# Mutating a nanobody against YjaB

The target is the putative N-acetyltransferase YjaB: MIRTYREEDIDQVLDIWLSASIKAHGFVDPEFWESKVDEMRDRYIPASETFVYECNDQVVGFYSLFEDTLAAIFVDPDLQGQGIGTTLLDDAKGRREELRLTVYRENAPSVRFYEKHGFVPLGEQVDENTGHAEIVMRYRV

The starting nanobody, numbered sequentially rather than by an antibody scheme: QLQLVESGGGLVQAGGSMRLSCAASRNINFVYQGWHRQAPGKQRELVAKIDYDEIDYADSVKGRFTISRDNTKNTVYLQMNSLKVEDTAVYYCAAISSSSFLFYWGQGTQVTVSS

The two are predicted to dock like this:
Amino acid sequence: MIRTYREEDIDQVLDIWLSASIKAHGFVDPEFWESKVDEMRDRYIPASETFVYECNDQVVGFYSLFEDTLAAIFVDPDLQGQGIGTTLLDDAKGRREELRLTVYRENAPSVRFYEKHGFVPLGEQVDENTGHAEIVMRYRV
Amino acid sequence: QLQLVESGGGLVQAGGSMRLSCAASRNINFVYQGWHRQAPGKQRELVAKIDYDEIDYADSVKGRFTISRDNTKNTVYLQMNSLKVEDTAVYYCAAISSSSFLFYWGQGTQVTVSS
């Protein structure tokens, strides 16, 4: 089910990242996310520790860590609501004594998801790349 | 787009001190800022980090190195004291901006500690 990312997974990971980012962030222009695909491929994924949720030889979700930061967690939009996100988050919690993340305040479903799973807010700031408010959250074992 | 530029590296004798700087080309909020290093033939390792408002250090540098931030200059510093030959490495600064997943690495600066 969950396994370490391999370089041959990159296209599936990017497809999930792009489609899920656009779906979750209706308040951000889709062109913003589209403009970052090459940076995700060439800089962000290679610099992070990534794990994939595989089902029937297809990647359907993933998460990425950098140090104690949960830098990404996404599920294929067509497969959301089936507990894949919880499984990914629980796996990430098992790899660190604490996790930090940011989430846009306007992304209410994700804020509720993290709160349900034991994350607490540390503060708020503005993501100056998009102009939208975000919440910094932390989970501790 | 956004760039991180390291400076301050060079040659120093063991027991000496050196300060590295990492300047960001734009004033933006970061949720992670850190210094990492890579010695020849070894993997890149964490040296010091600012994780939102919490500062942490690798065990090998505790008490000798200090990370600090000057938001008016968009710059993060690494003060390195009591340097050892084992501290010889290329030092990289790294940052994570926010929910947009914008990861940044500098080009690296060489620190060489001679005996």

All structures and outcomes here are computed predictions, untested at the bench.

## Round 1: D51E

D51E, in CDR2, is predicted to impair binding. The aspartate forms a salt bridge with target R100, whereas the longer glutamate hydrogen-bonds to target D68 and T69, still close to D68's negative charge. The new bonds probably fail to repay the lost bridge, and D51 stays.

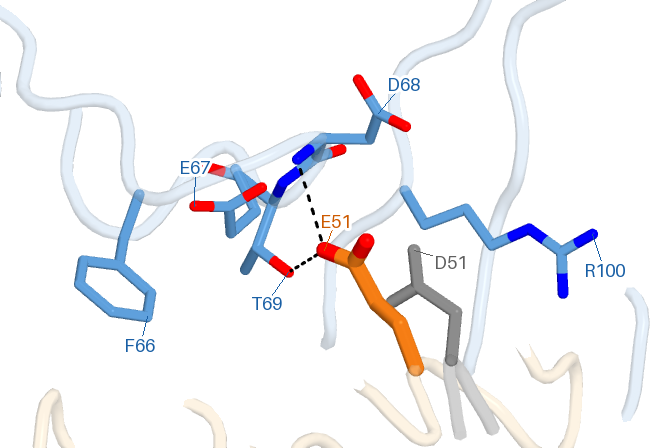
D51E near target D68, T69 and R100, with the old side chain gray, the new one orange and target residues blue. Dashes in these pictures mark polar contacts in a single prediction; the description keeps to bonds found in a majority of the models.

## Round 2: V31Q

With V31Q in CDR1, predicted affinity increases. Glutamine keeps valine's contact with target T102 and adds a hydrogen bond to T69, so its reach and polar tip may suit this threonine-lined patch. Binder D53 also gains a salt bridge to target R100. The working design takes V31Q.

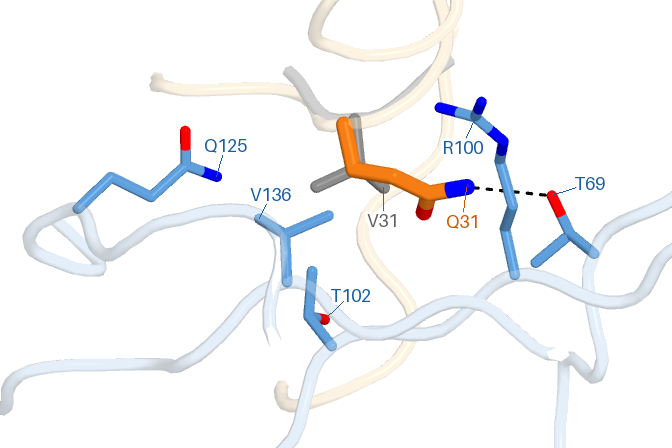
V31Q with target T69, R100 and T102.

## Round 3: S99G

S99G, in CDR3, is expected to hurt badly. Serine rests against target T102 and Y104 and hydrogen-bonds to T102 and E134. Glycine offers only backbone bonds and may loosen the loop as well. The serine stays.

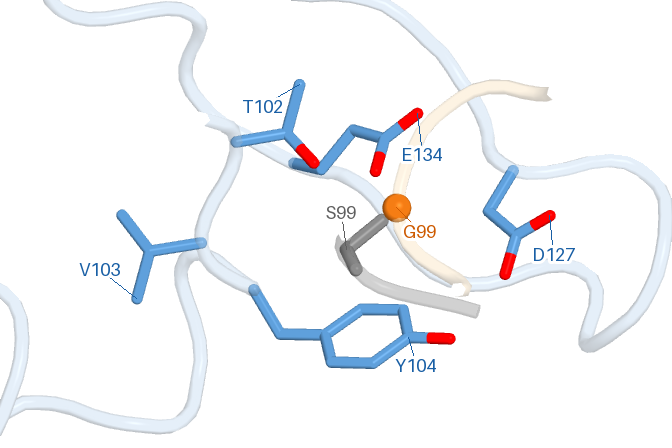
S99G with target T102, Y104 and E134.

## Round 4: S97K

S97K, also in CDR3, is computed to be favorable. Serine hardly reaches the target, but lysine forms salt bridges with its D127, E128 and E134. A long, positive side chain seems a good match for this acidic cluster, and it joins the working design.

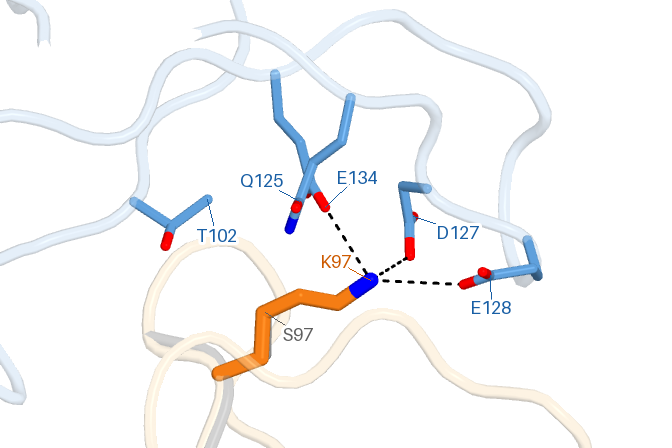
S97K with target D127, E128 and E134.

## Round 5: Y32P, I96A, S99G, S100M

Combining Y32P in CDR1 with I96A, S99G and S100M in CDR3 sharply reduces predicted binding. The mutant cannot be placed reliably on the target, so its contacts are unknown. Beforehand, binder Y32 and I96 both lie against target F66, and shrinking them plausibly removes hydrophobic contact. S99G is already costly alone, but the blame cannot be divided. None is kept.

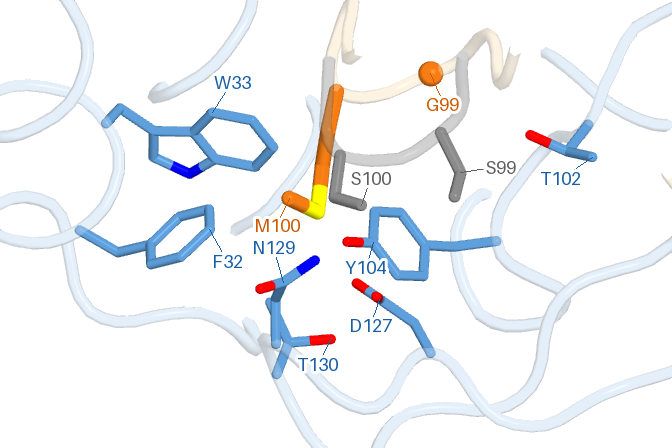
S100M and S99G with target F32, T102, Y104 and N129.

## Round 6: L102M

L102M in CDR3 leaves predicted binding essentially unchanged. Leucine and methionine both merely graze target K36, Y44 and N129, so exchanging these hydrophobic side chains apparently matters little. The working design retains L102.

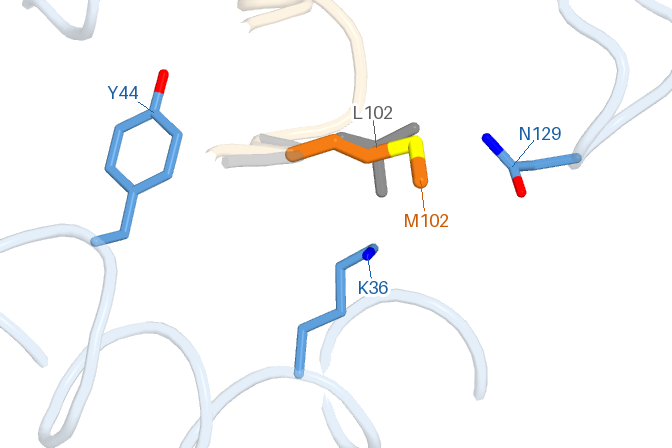
L102M with target K36, Y44 and N129.

## Round 7: Y104N

Y104N, in the binder's CDR3, is computed to be about neutral. Asparagine leans on target R43 as tyrosine does, suggesting that the ring is dispensable. New hydrogen bonds between binder Q31 and target T102 bring no clear gain, and the mutation is set aside.

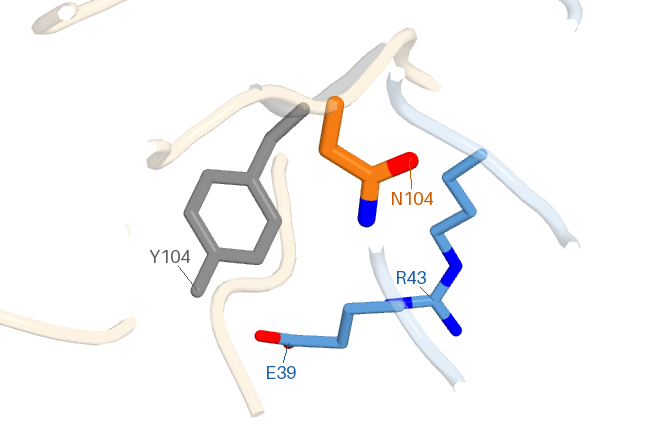
Binder Y104N with target E39 and R43.

## Round 8: S100R

Predicted affinity decreases steeply with S100R in CDR3. Serine sits against target F32, its backbone bonded to K36. Arginine lacks that bond but also reaches target Y104 and N129 and forms a salt bridge with D127. Meanwhile, binder N29 loses its hold on target E128, so the added bulk may disturb the surrounding fit. S100 stays.

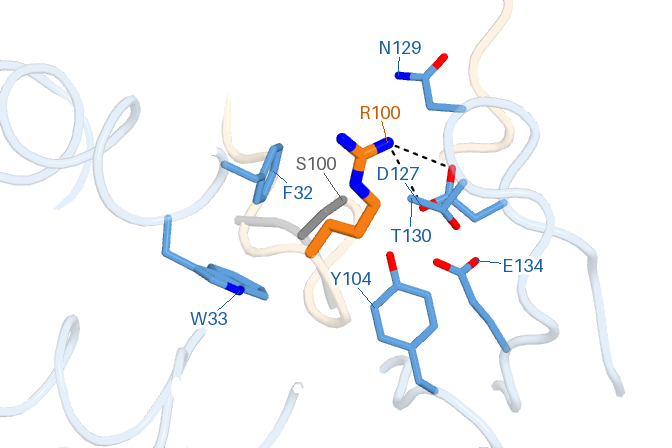
S100R with target F32, Y104, D127 and N129.

## Round 9: Y104W

The binder mutation Y104W is expected to make little difference. Tryptophan meets target R43 just as tyrosine and asparagine do, so size seems unimportant here. It is not carried forward.

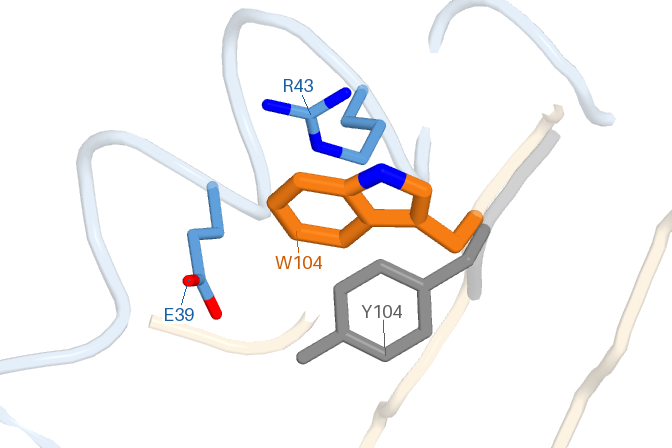
Binder Y104W with target E39 and R43.

## Round 10: I96L, K97H, S98T, S100M

The CDR3 set I96L, K97H, S98T and S100M is computed to be strongly unfavorable. Leucine and threonine keep roughly their predecessors' contacts. Histidine, shorter than lysine and mostly uncharged, loses the salt bridges to target D127, E128 and E134, while methionine leaves target F32 and K36 for N129. Either change could be costly, though neither is isolated here. The set is dropped.

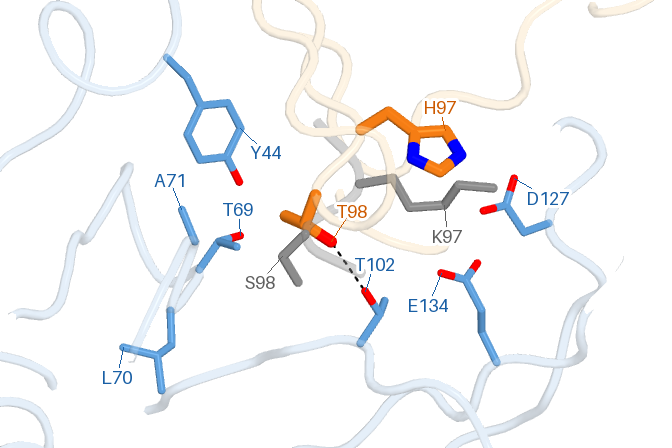
K97H and S98T with target A71, T102, D127 and E134.

## Round 11: N27Q

Predicted binding is about the same after N27Q in CDR1. Both amides lie at the fringe of the interface, only brushing target E128, so the extra length probably finds nothing to engage. N27 remains.

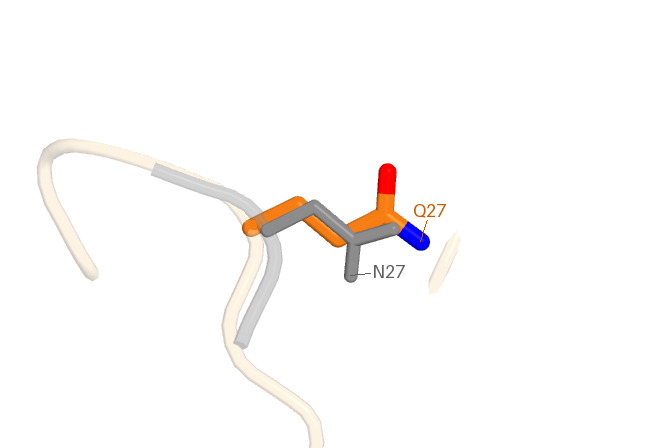
N27Q, with no target residue close enough to draw.

## Round 12: D51E, S98T, S100D, Y104E

Together, D51E in CDR2 and S98T, S100D and Y104E in CDR3 leave predicted affinity roughly level. Binder E51 again gives up the salt bridge to target R100, and binder T98 makes only faint contact. In return, binder E104 pairs with target R43, and binder D100 hydrogen-bonds to target N129, albeit near the like charge of D127. Gains and losses may cancel. The working design does not change.

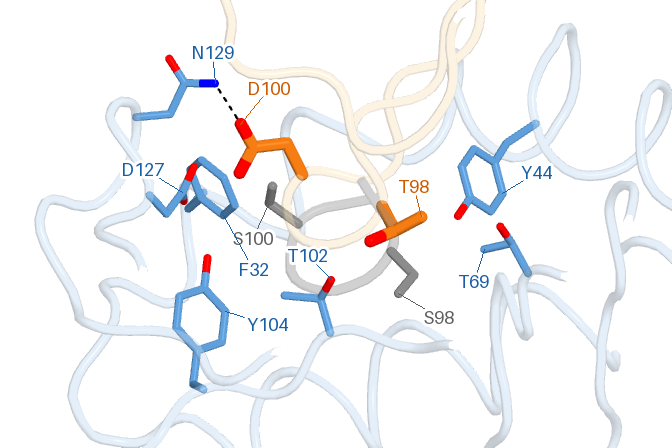
S100D and S98T with target F32, T102, D127 and N129.

## Round 13: Q33M, I96L, L102S, F103L

Q33M in CDR1, with I96L, L102S and F103L in CDR3, is predicted to improve binding. At binder position 102, serine hydrogen-bonds to target K36 and N129, which leucine only skims. The new leucines at 96 and 103 preserve the hydrophobic contacts around target Y44 and F66, and binder residue 33 has no steady contact in either form.

The serine's bonds are a tempting explanation, but no variant tests L102S alone. The gain comes despite binder N29 letting go of target Q125 and V126. All four mutations enter the working design.

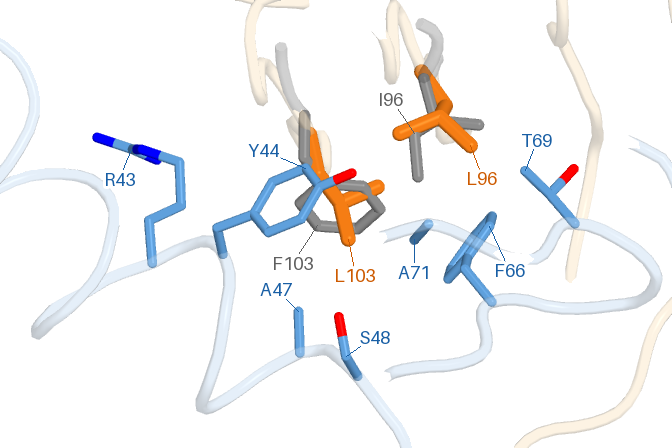
F103L and I96L with target Y44, A47, F66 and T69.

## Round 14: I28S, N29I, K97F, S98T

I28S and N29I in CDR1, plus K97F and S98T in CDR3, are expected to hurt considerably. Phenylalanine cannot replace lysine's salt bridges to target E128 and E134, and binder residue 29 loses its backbone bond to E128. Binder S28 moves against that glutamate, while T98 keeps a hydrogen bond to target T102. As in round 10, the missing positive charge is a likely but unproven contributor. The set is discarded.

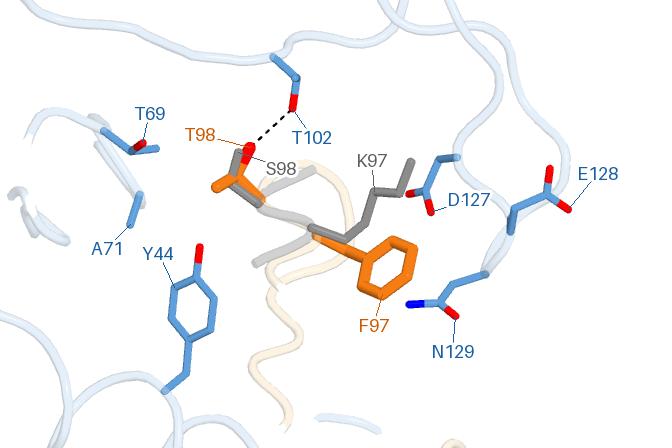
K97F and S98T with target A71, T102, D127 and E128.

## Round 15: Y52H

With Y52H in CDR2, predicted binding is reduced. Tyrosine spreads across target strand residues L122, G123, Q125 and V136. Histidine keeps only V136 of these and adds R100. The smaller, more polar ring probably covers this surface less well, and Y52 stays.

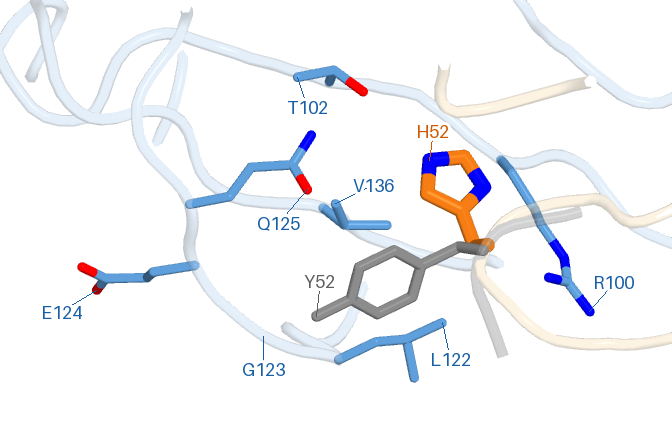
Y52H with target R100, L122, Q125 and V136.

## Round 16: S100I

S100I in CDR3 is predicted to impair binding severely. In the working design, this serine now hydrogen-bonds to target D127 and N129. Isoleucine adds contact with target W33 and Y104 but loses those bonds, along with the backbone bond to K36. Taken with the arginine result, this suggests a site suited to a small polar residue. The serine is retained.

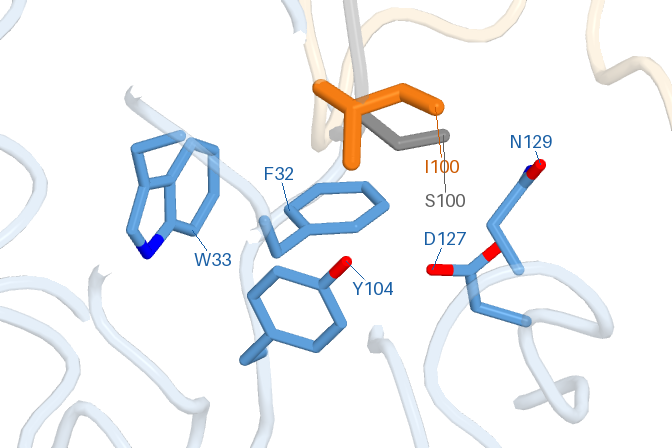
S100I with target F32, W33, Y104, D127 and N129.

## Round 17: Q31S

Q31S in CDR1 is computed to be unfavorable. Glutamine lies against target T102, while serine scarcely reaches T102 or Q125. Since glutamine also outperforms valine, length seems to matter here, and polarity alone appears insufficient. Q31 stays.

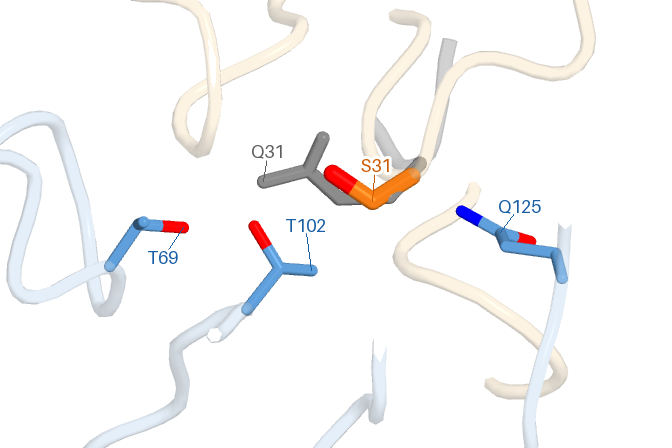
Q31S with target T69, T102 and Q125.

## The final design

The best design is the one from round 13, carrying V31Q, Q33M, I96L, S97K, L102S and F103L. Its predicted binding is much improved over the start, and its interface is modelled with confidence.

Its sequence: QLQLVESGGGLVQAGGSMRLSCAASRNINFQYMGWHRQAPGKQRELVAKIDYDEIDYADSVKGRFTISRDNTKNTVYLQMNSLKVEDTAVYYCAALKSSSFSLYWGQGTQVTVSS

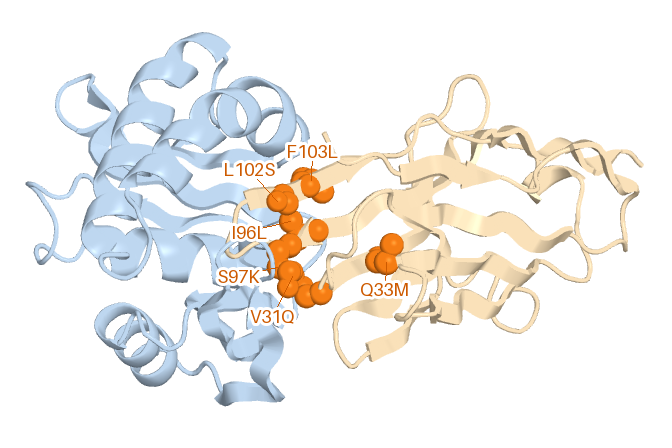
The final complex, with the target pale blue, the binder pale orange and side chains that differ from the start as orange spheres.

## What YjaB wants from a binder

The predictions favor matching two oppositely charged sites. Binder K97 supplies a long positive side chain for target D127, E128 and E134, and both sets that replace it fare much worse. In CDR2, the acidic D51, D53 and E54 gather around target R100, with aspartate preferred to glutamate at 51 when changed alone.

They also favor small polar residues in CDR3. Binder S98 and S99 hydrogen-bond along the target strand bearing T102, while binder S100 and S102 bond with target K36 and N129. Avoid glycine at 99 and bulky residues at 100, even ones that touch more of the target.

Hydrophobic contact surrounds these bonds. Binder F101, never varied here, nestles among target W17, W33, M40, Y44, A72 and F74. Binder Y32, L96, L103 and W105 cover the patch around target F66. Elsewhere, the predictions favor tyrosine's broad ring at binder position 52 and glutamine's reach at 31 over the smaller replacements tried, while the substitutions at binder positions 27 and 104 offer little either way.